Designing a nanobody against a DUF465 protein

A glutamate juts from a helix of our target, a DUF465 domain-containing protein from Myxococcia, and the nanobody's CDR2 backbone lies against it. Every structure and binding effect described here is a computed prediction, not a measurement.

Target: MQPAMVSQDEQFELLERLAVEHSALERRLTELDSYHSLTAQEELERAQVKKLKLQKKDHIEGLSRITGIA

Starting nanobody: QVQLVESVGGLVQPGDSLRLSCAASGPTYRIRAMAWFRQVPGKEREFVSHIGKAGVINYADSVEGRFTISRDSAKRTVYLQMNTLAPEDTAAYYCAARLRFTIGIEDPDYYDSWGQGTLVTVSS

A model of the two together, with the target as the first chain:
């Protein structure tokens, strides 16, 4: 099955992209958490940012086992 | 141990550009990422820019669009091109290397090797 197998280089690049994306979500969440109050749209964004951040973290943890990160 | 040596910084005027370099030596094959941090006296080190082994780049919001990180793998050297410098960019700049993958790519605690630092002063 070719689609299920990716090179080590491709796996490492995906890990790097996920980490950068997670970092950006963390920065946005920190910014939203610093506001005195949130608009309704900002509250929806905060919920989505939290969901995406968790999804990125779960994806990273799954891939880390494959790459042998010590 | 991986060793890192930064180029000499400098004193420049607002609006000027400056390029820093960081030469890595030792077992450089172990490097998973290289980054630039900066520190103003009395404050914690602040993330500036990051480049992973696969070439994925990340910038702090405060420098994006003005600073560019790049790498010359043949020379094992990472560069930070700093354009449109302002007084708030005045700091000691540090090159850092990370030998393991981590989610905390902007956290200095996850970087294993550090240069000695180089001073960049932007006067008014």

Numbering is sequential along each chain, with no antibody scheme. That glutamate is the target's E16, and it hydrogen-bonds to the backbone of the binder's K53, A54 and V56. In CDR3, F101, I103 and I105 rest on a largely nonpolar target surface that includes L15, A19, V20 and I60. The binder's D61 and E106 form salt bridges with the target's R27. Each round makes substitutions in the best design so far and is judged against it.

1. Do A54N and I103Q make this a weaker binder? Yes, far weaker by prediction, with no reliable docking. In CDR2, A54 lay against the target's E13 and E16, while in CDR3, I103 touched its H22, K57 and I60. Polar amides may suit these close contacts poorly, though either could be responsible.

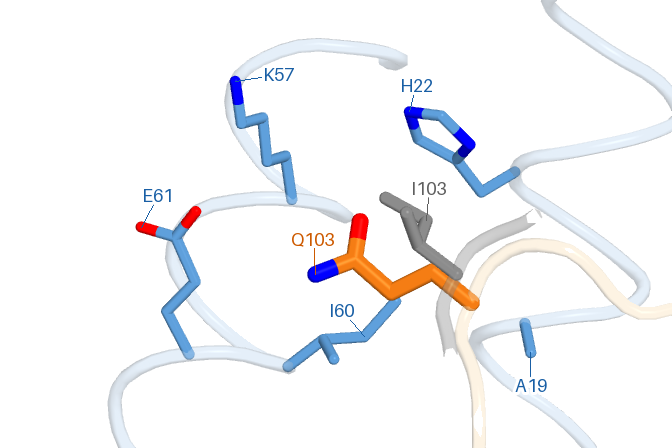
I103Q near target A19, H22, K57, I60 and E61, with the old side chain gray, the new one orange and target residues blue, as in all close-ups. Each close-up shows one of several predicted models, with close polar atoms joined by dashes; a bond that most other predictions lack is treated as absent in the text.

2. After K53R and E106S, does binding go down? Yes, it is predicted to fall. R53 keeps the backbone hydrogen bond to target E16. Serine, however, is short and uncharged, and loses E106's hydrogen bond to target S23 and salt bridge to R27, which is the likelier cost.

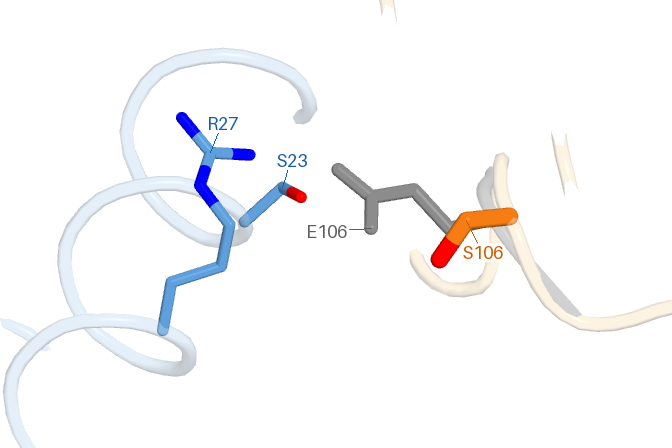
E106S beside target S23 and R27.

3. Which way does affinity move with V56P and F101R? Sharply downward in the model, which finds no dependable arrangement. Proline lacks the backbone NH that V56 can offer target E16. Arginine brings a charge where F101 lay on the target's nonpolar L15, A19, I60 and I69.

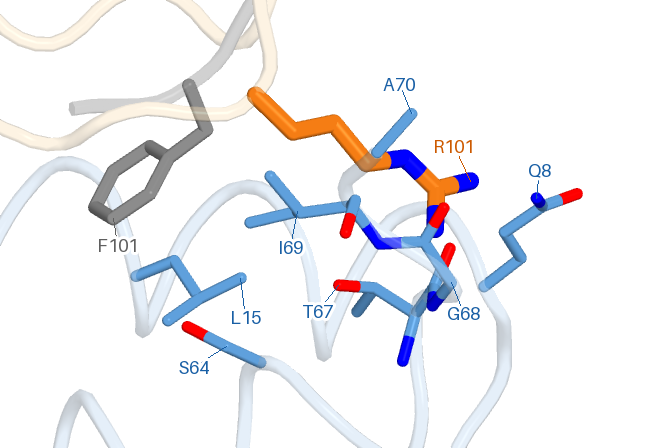
F101R laid onto the earlier design's pose, near target L15, S64, I69 and A70.

4. Is the binder weaker with G55D and N58D, both in CDR2? Yes, it is expected to be. D58 still touches target V20 and gains a salt bridge to R27. But V56 loses its backbone bond to target E16, and the framework's D61 comes near the like-charged target E31. An acid at 55, where glycine grazed E16, may unsettle the loop.

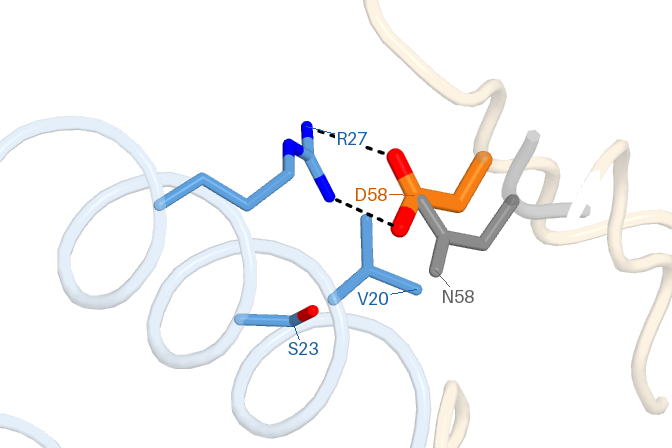
N58D with target V20, S23 and R27.

5. Does binding drop after A54S and E106H? Yes, steeply in the prediction, and the complex has no trustworthy structure. Serine adds a hydroxyl where alanine met target E13 and E16, and histidine removes the negative charge facing target R27. We cannot separate their effects.

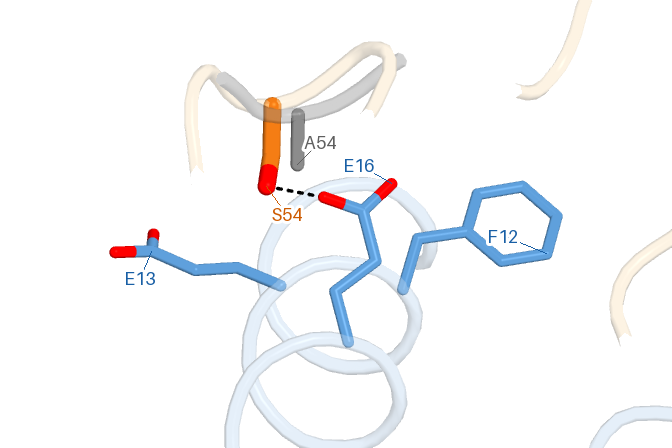
A54S beside target F12, E13 and E16.

6. Where do G52N and V56T take affinity? Far down, as computed, with no convincing placement on the target. G52 only brushed target E16, so asparagine may crowd the CDR2 loop. Threonine keeps valine's shape but adds polarity against target E16, R17 and V20.

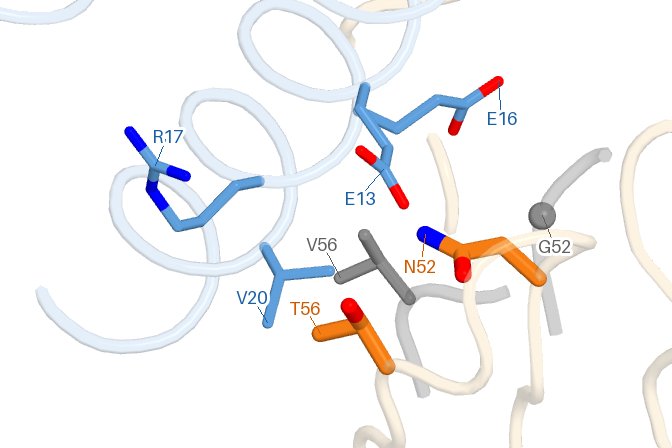
V56T and G52N near target E13, E16, R17 and V20.

7. Would G52Q and G55Y weaken the binder? Yes, according to the prediction. Q52 hydrogen-bonds to target E16, the binder's R98 forms a salt bridge with it, and Y55 finds no lasting partner. Yet K53, A54 and V56 all lose their backbone bonds to E16. The new side-chain contacts apparently cannot replace that grip.

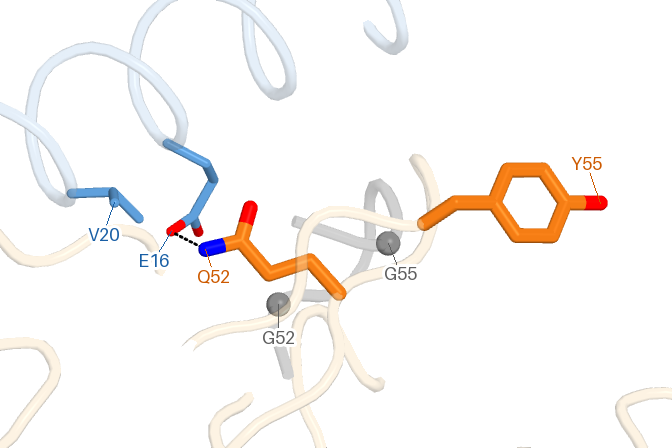
G52Q and G55Y with target E16 and V20.

8. With N58Y and Y59E, is binding going down? No, predicted binding stays about level, and neither substitution is kept. Y58 extends from target V20 to S23, A24 and R27, hydrogen-bonding to the last, while position 59 still just skims R27. Meanwhile the binder's R32 leaves target F12 and E106 loses its bond to S23, so gains and losses may cancel.

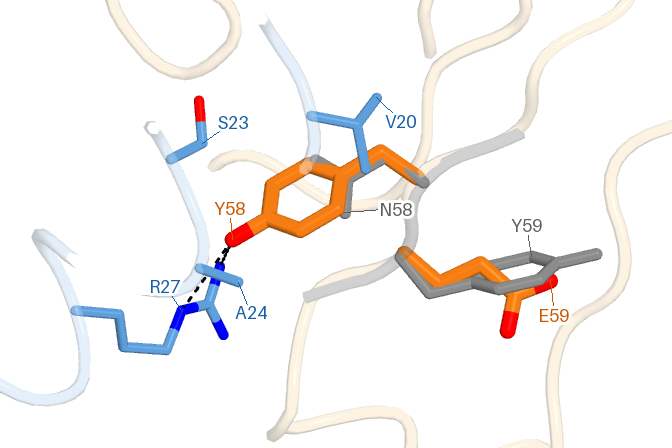
N58Y and Y59E near target V20, S23, A24 and R27.

9. In which direction do G52D and G55L push affinity? Strongly downward by computation, leaving the binding geometry uncertain. Both glycines sat at the edge of target E16. Aspartate could repel that acid, and either side chain could distort the backbone around it.

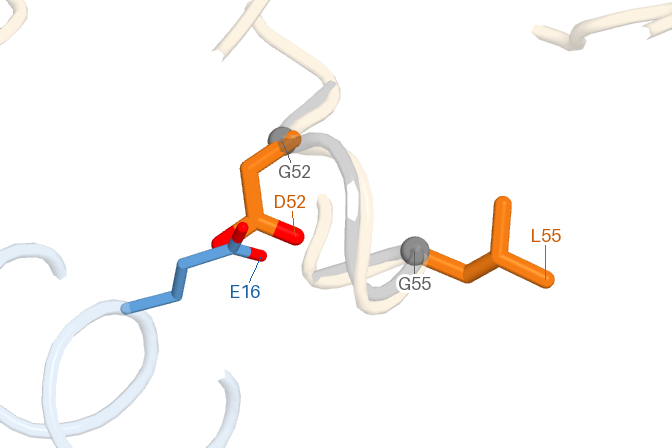
G52D and G55L laid onto the earlier design's pose, beside target E16.

10. Do G52K and I105P give a weaker binder? Yes, a much weaker one is predicted, without a credible docking. Lysine would complement target E16 in charge, but may not fit at 52. Proline restricts CDR3 and removes the isoleucine that covered target A19, V20 and S23.

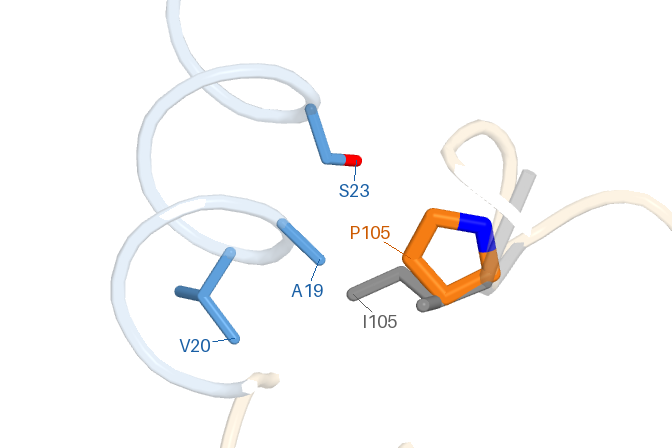
I105P laid onto the earlier design's pose, near target A19, V20 and S23.

11. After G55K and E106G, does binding decline? Yes, in the model it does. K55 merely grazes target E16, as glycine did, despite its positive charge. G106 gives up the links to target S23 and R27, echoing round 2 and again suggesting that the glutamate is useful.

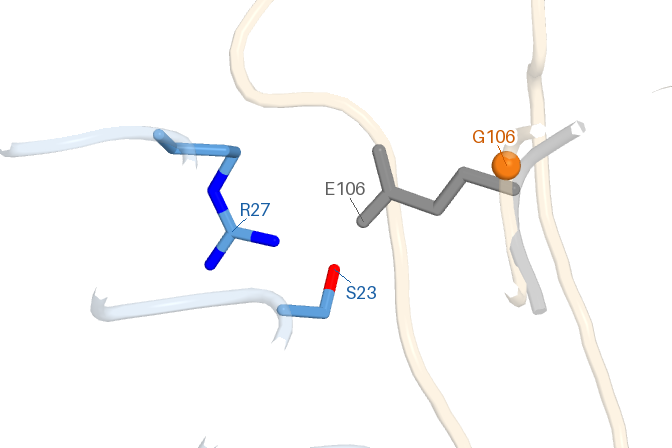
E106G beside target S23 and R27.

12. Which way does affinity go with A54G and G104P? Upward, as predicted, and this becomes the best design so far. G54 sheds alanine's packing on target E13 and E16 but keeps its backbone bond to E16, and G55 now forms one too. D61's salt bridge and I105's contact with target A19 drop out. Glycine may let CDR2 close around E16, while P104, with no stable contact of its own, may stiffen CDR3. Either could explain the gain.

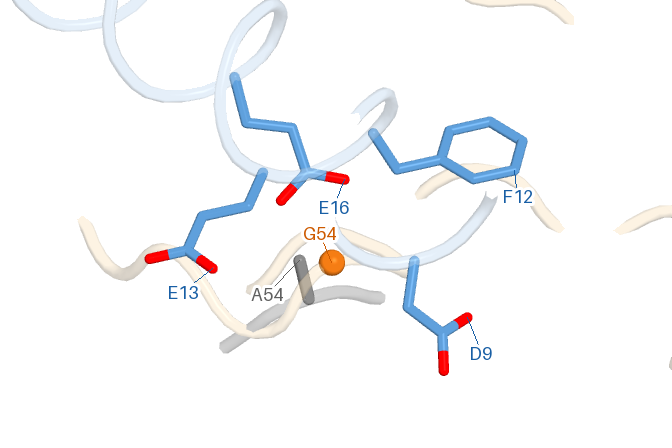
A54G near target D9, F12, E13 and E16.

13. Do A33W and I103V weaken that design? No, they are predicted to strengthen it, and both are carried forward. In CDR1, W33 packs against target E16, where alanine made no regular contact. The smaller V103 trades target I60 for A19, keeping H22 and K57. The binder's R32 also bonds to the backbone of target A70, and N58 and Y59 bond to R27. The pair may seat the nanobody more snugly.

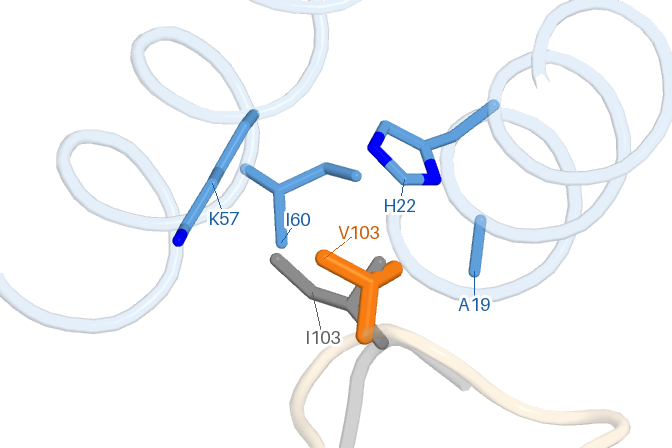
I103V with target A19, H22, K57 and I60.

14. Does binding fall after G55T and V103F? Yes, computed binding falls. T55 retains the backbone bond to target E16, and F103 reaches target I60 but leaves A19. The binder's N58, Y59 and D61 lose their polar links to target R27, although E106 regains S23. Added bulk at either position may shift the nanobody.

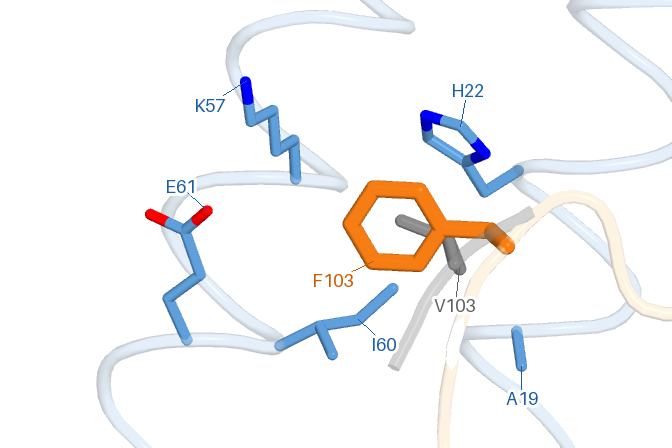
V103F near target A19, H22, K57, I60 and E61.

15. What direction does affinity take with V56P and F101M? Far downward in the prediction, with no settled complex. As in round 3, proline cannot donate a backbone hydrogen bond to target E16. Flexible methionine also replaces the ring that lay on target L15 and E16, so proline cannot take all the blame with certainty.

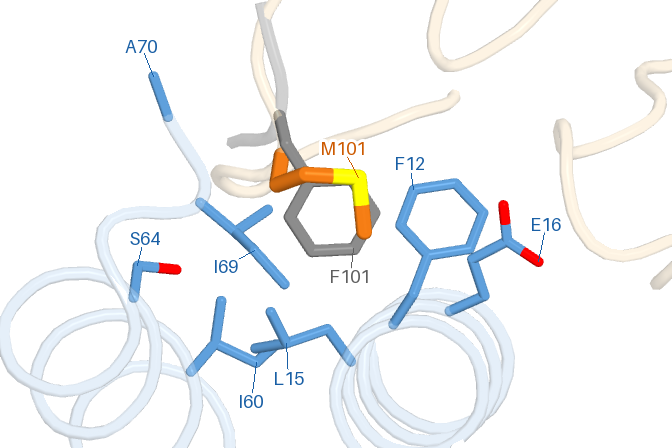
F101M near target F12, L15, E16, I69 and A70.

16. Are we left with a weaker binder after G54E and F101L? Yes, by prediction. E54 keeps the backbone bond to target E16 and packs on F12 and E13, but brings its charge close to target D9. L101 touches target F12, losing phenylalanine's contacts with L15 and E16 and its backbone bond with A70. Repulsion and the missing ring are both plausible costs.

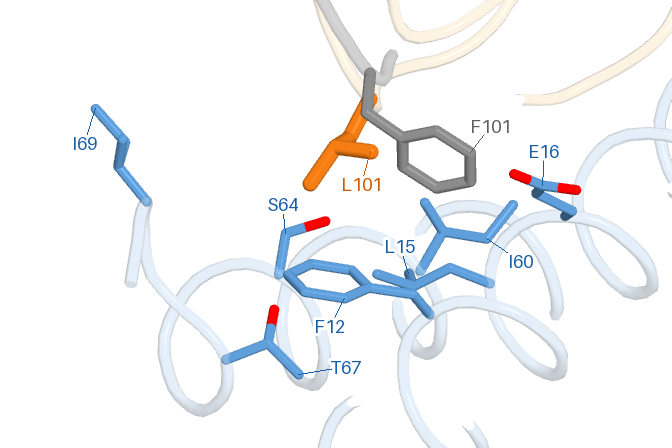
F101L near target F12, L15, E16 and I69.

17. With R98K and F101Y, does binding go down? No, predicted binding rises, and both are kept. Neither arginine nor lysine at 98 holds a steady contact. Y101 keeps the backbone bond with target A70, packs on F12, L15, E16, I69 and A70, and adds a hydrogen bond to E16, while R32 leaves F12. Tyrosine's ring and hydroxyl seem suited to this mixed surface, though K98 could help indirectly.

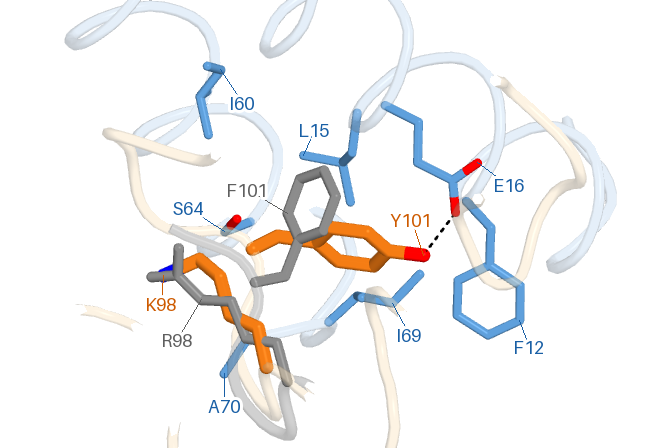
F101Y and R98K with target F12, L15, E16, I69 and A70.

The best design overall comes from round 17 and carries A33W, A54G, R98K, F101Y, I103V and G104P. It is predicted to bind far better than the start, and its interface is modelled with confidence.

Final nanobody: QVQLVESVGGLVQPGDSLRLSCAASGPTYRIRWMAWFRQVPGKEREFVSHIGKGGVINYADSVEGRFTISRDSAKRTVYLQMNTLAPEDTAAYYCAAKLRYTVPIEDPDYYDSWGQGTLVTVSS

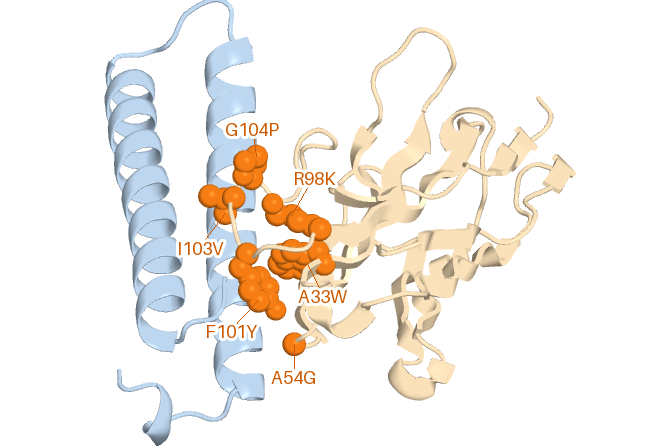
The whole final complex, with the target pale blue, the binder pale orange and side chains that differ from the start as orange spheres.

So what does this target want? Substitutions always came in pairs, so preferences at single positions are inferences. The predictions favor surrounding the target's E16 with backbone hydrogen bonds from binder positions 53 to 56, with glycines at 52, 54 and 55, valine at 56 and tryptophan alongside at 33. In CDR3 they favor tyrosine at 101, spanning target F12, L15, E16 and the I69–A70 loop. They also favor compact nonpolar side chains at 103 and 105, either side of a proline, covering target A19, V20, H22 and K57. Acids at binder positions 61 and 106 suit the target's R27.

The predictions argue against side chains at 52 or 55, anything larger than alanine at 54, proline at 56 or 105, a polar or bulky residue at 103, and giving up either the ring at 101 or the negative charge at 106.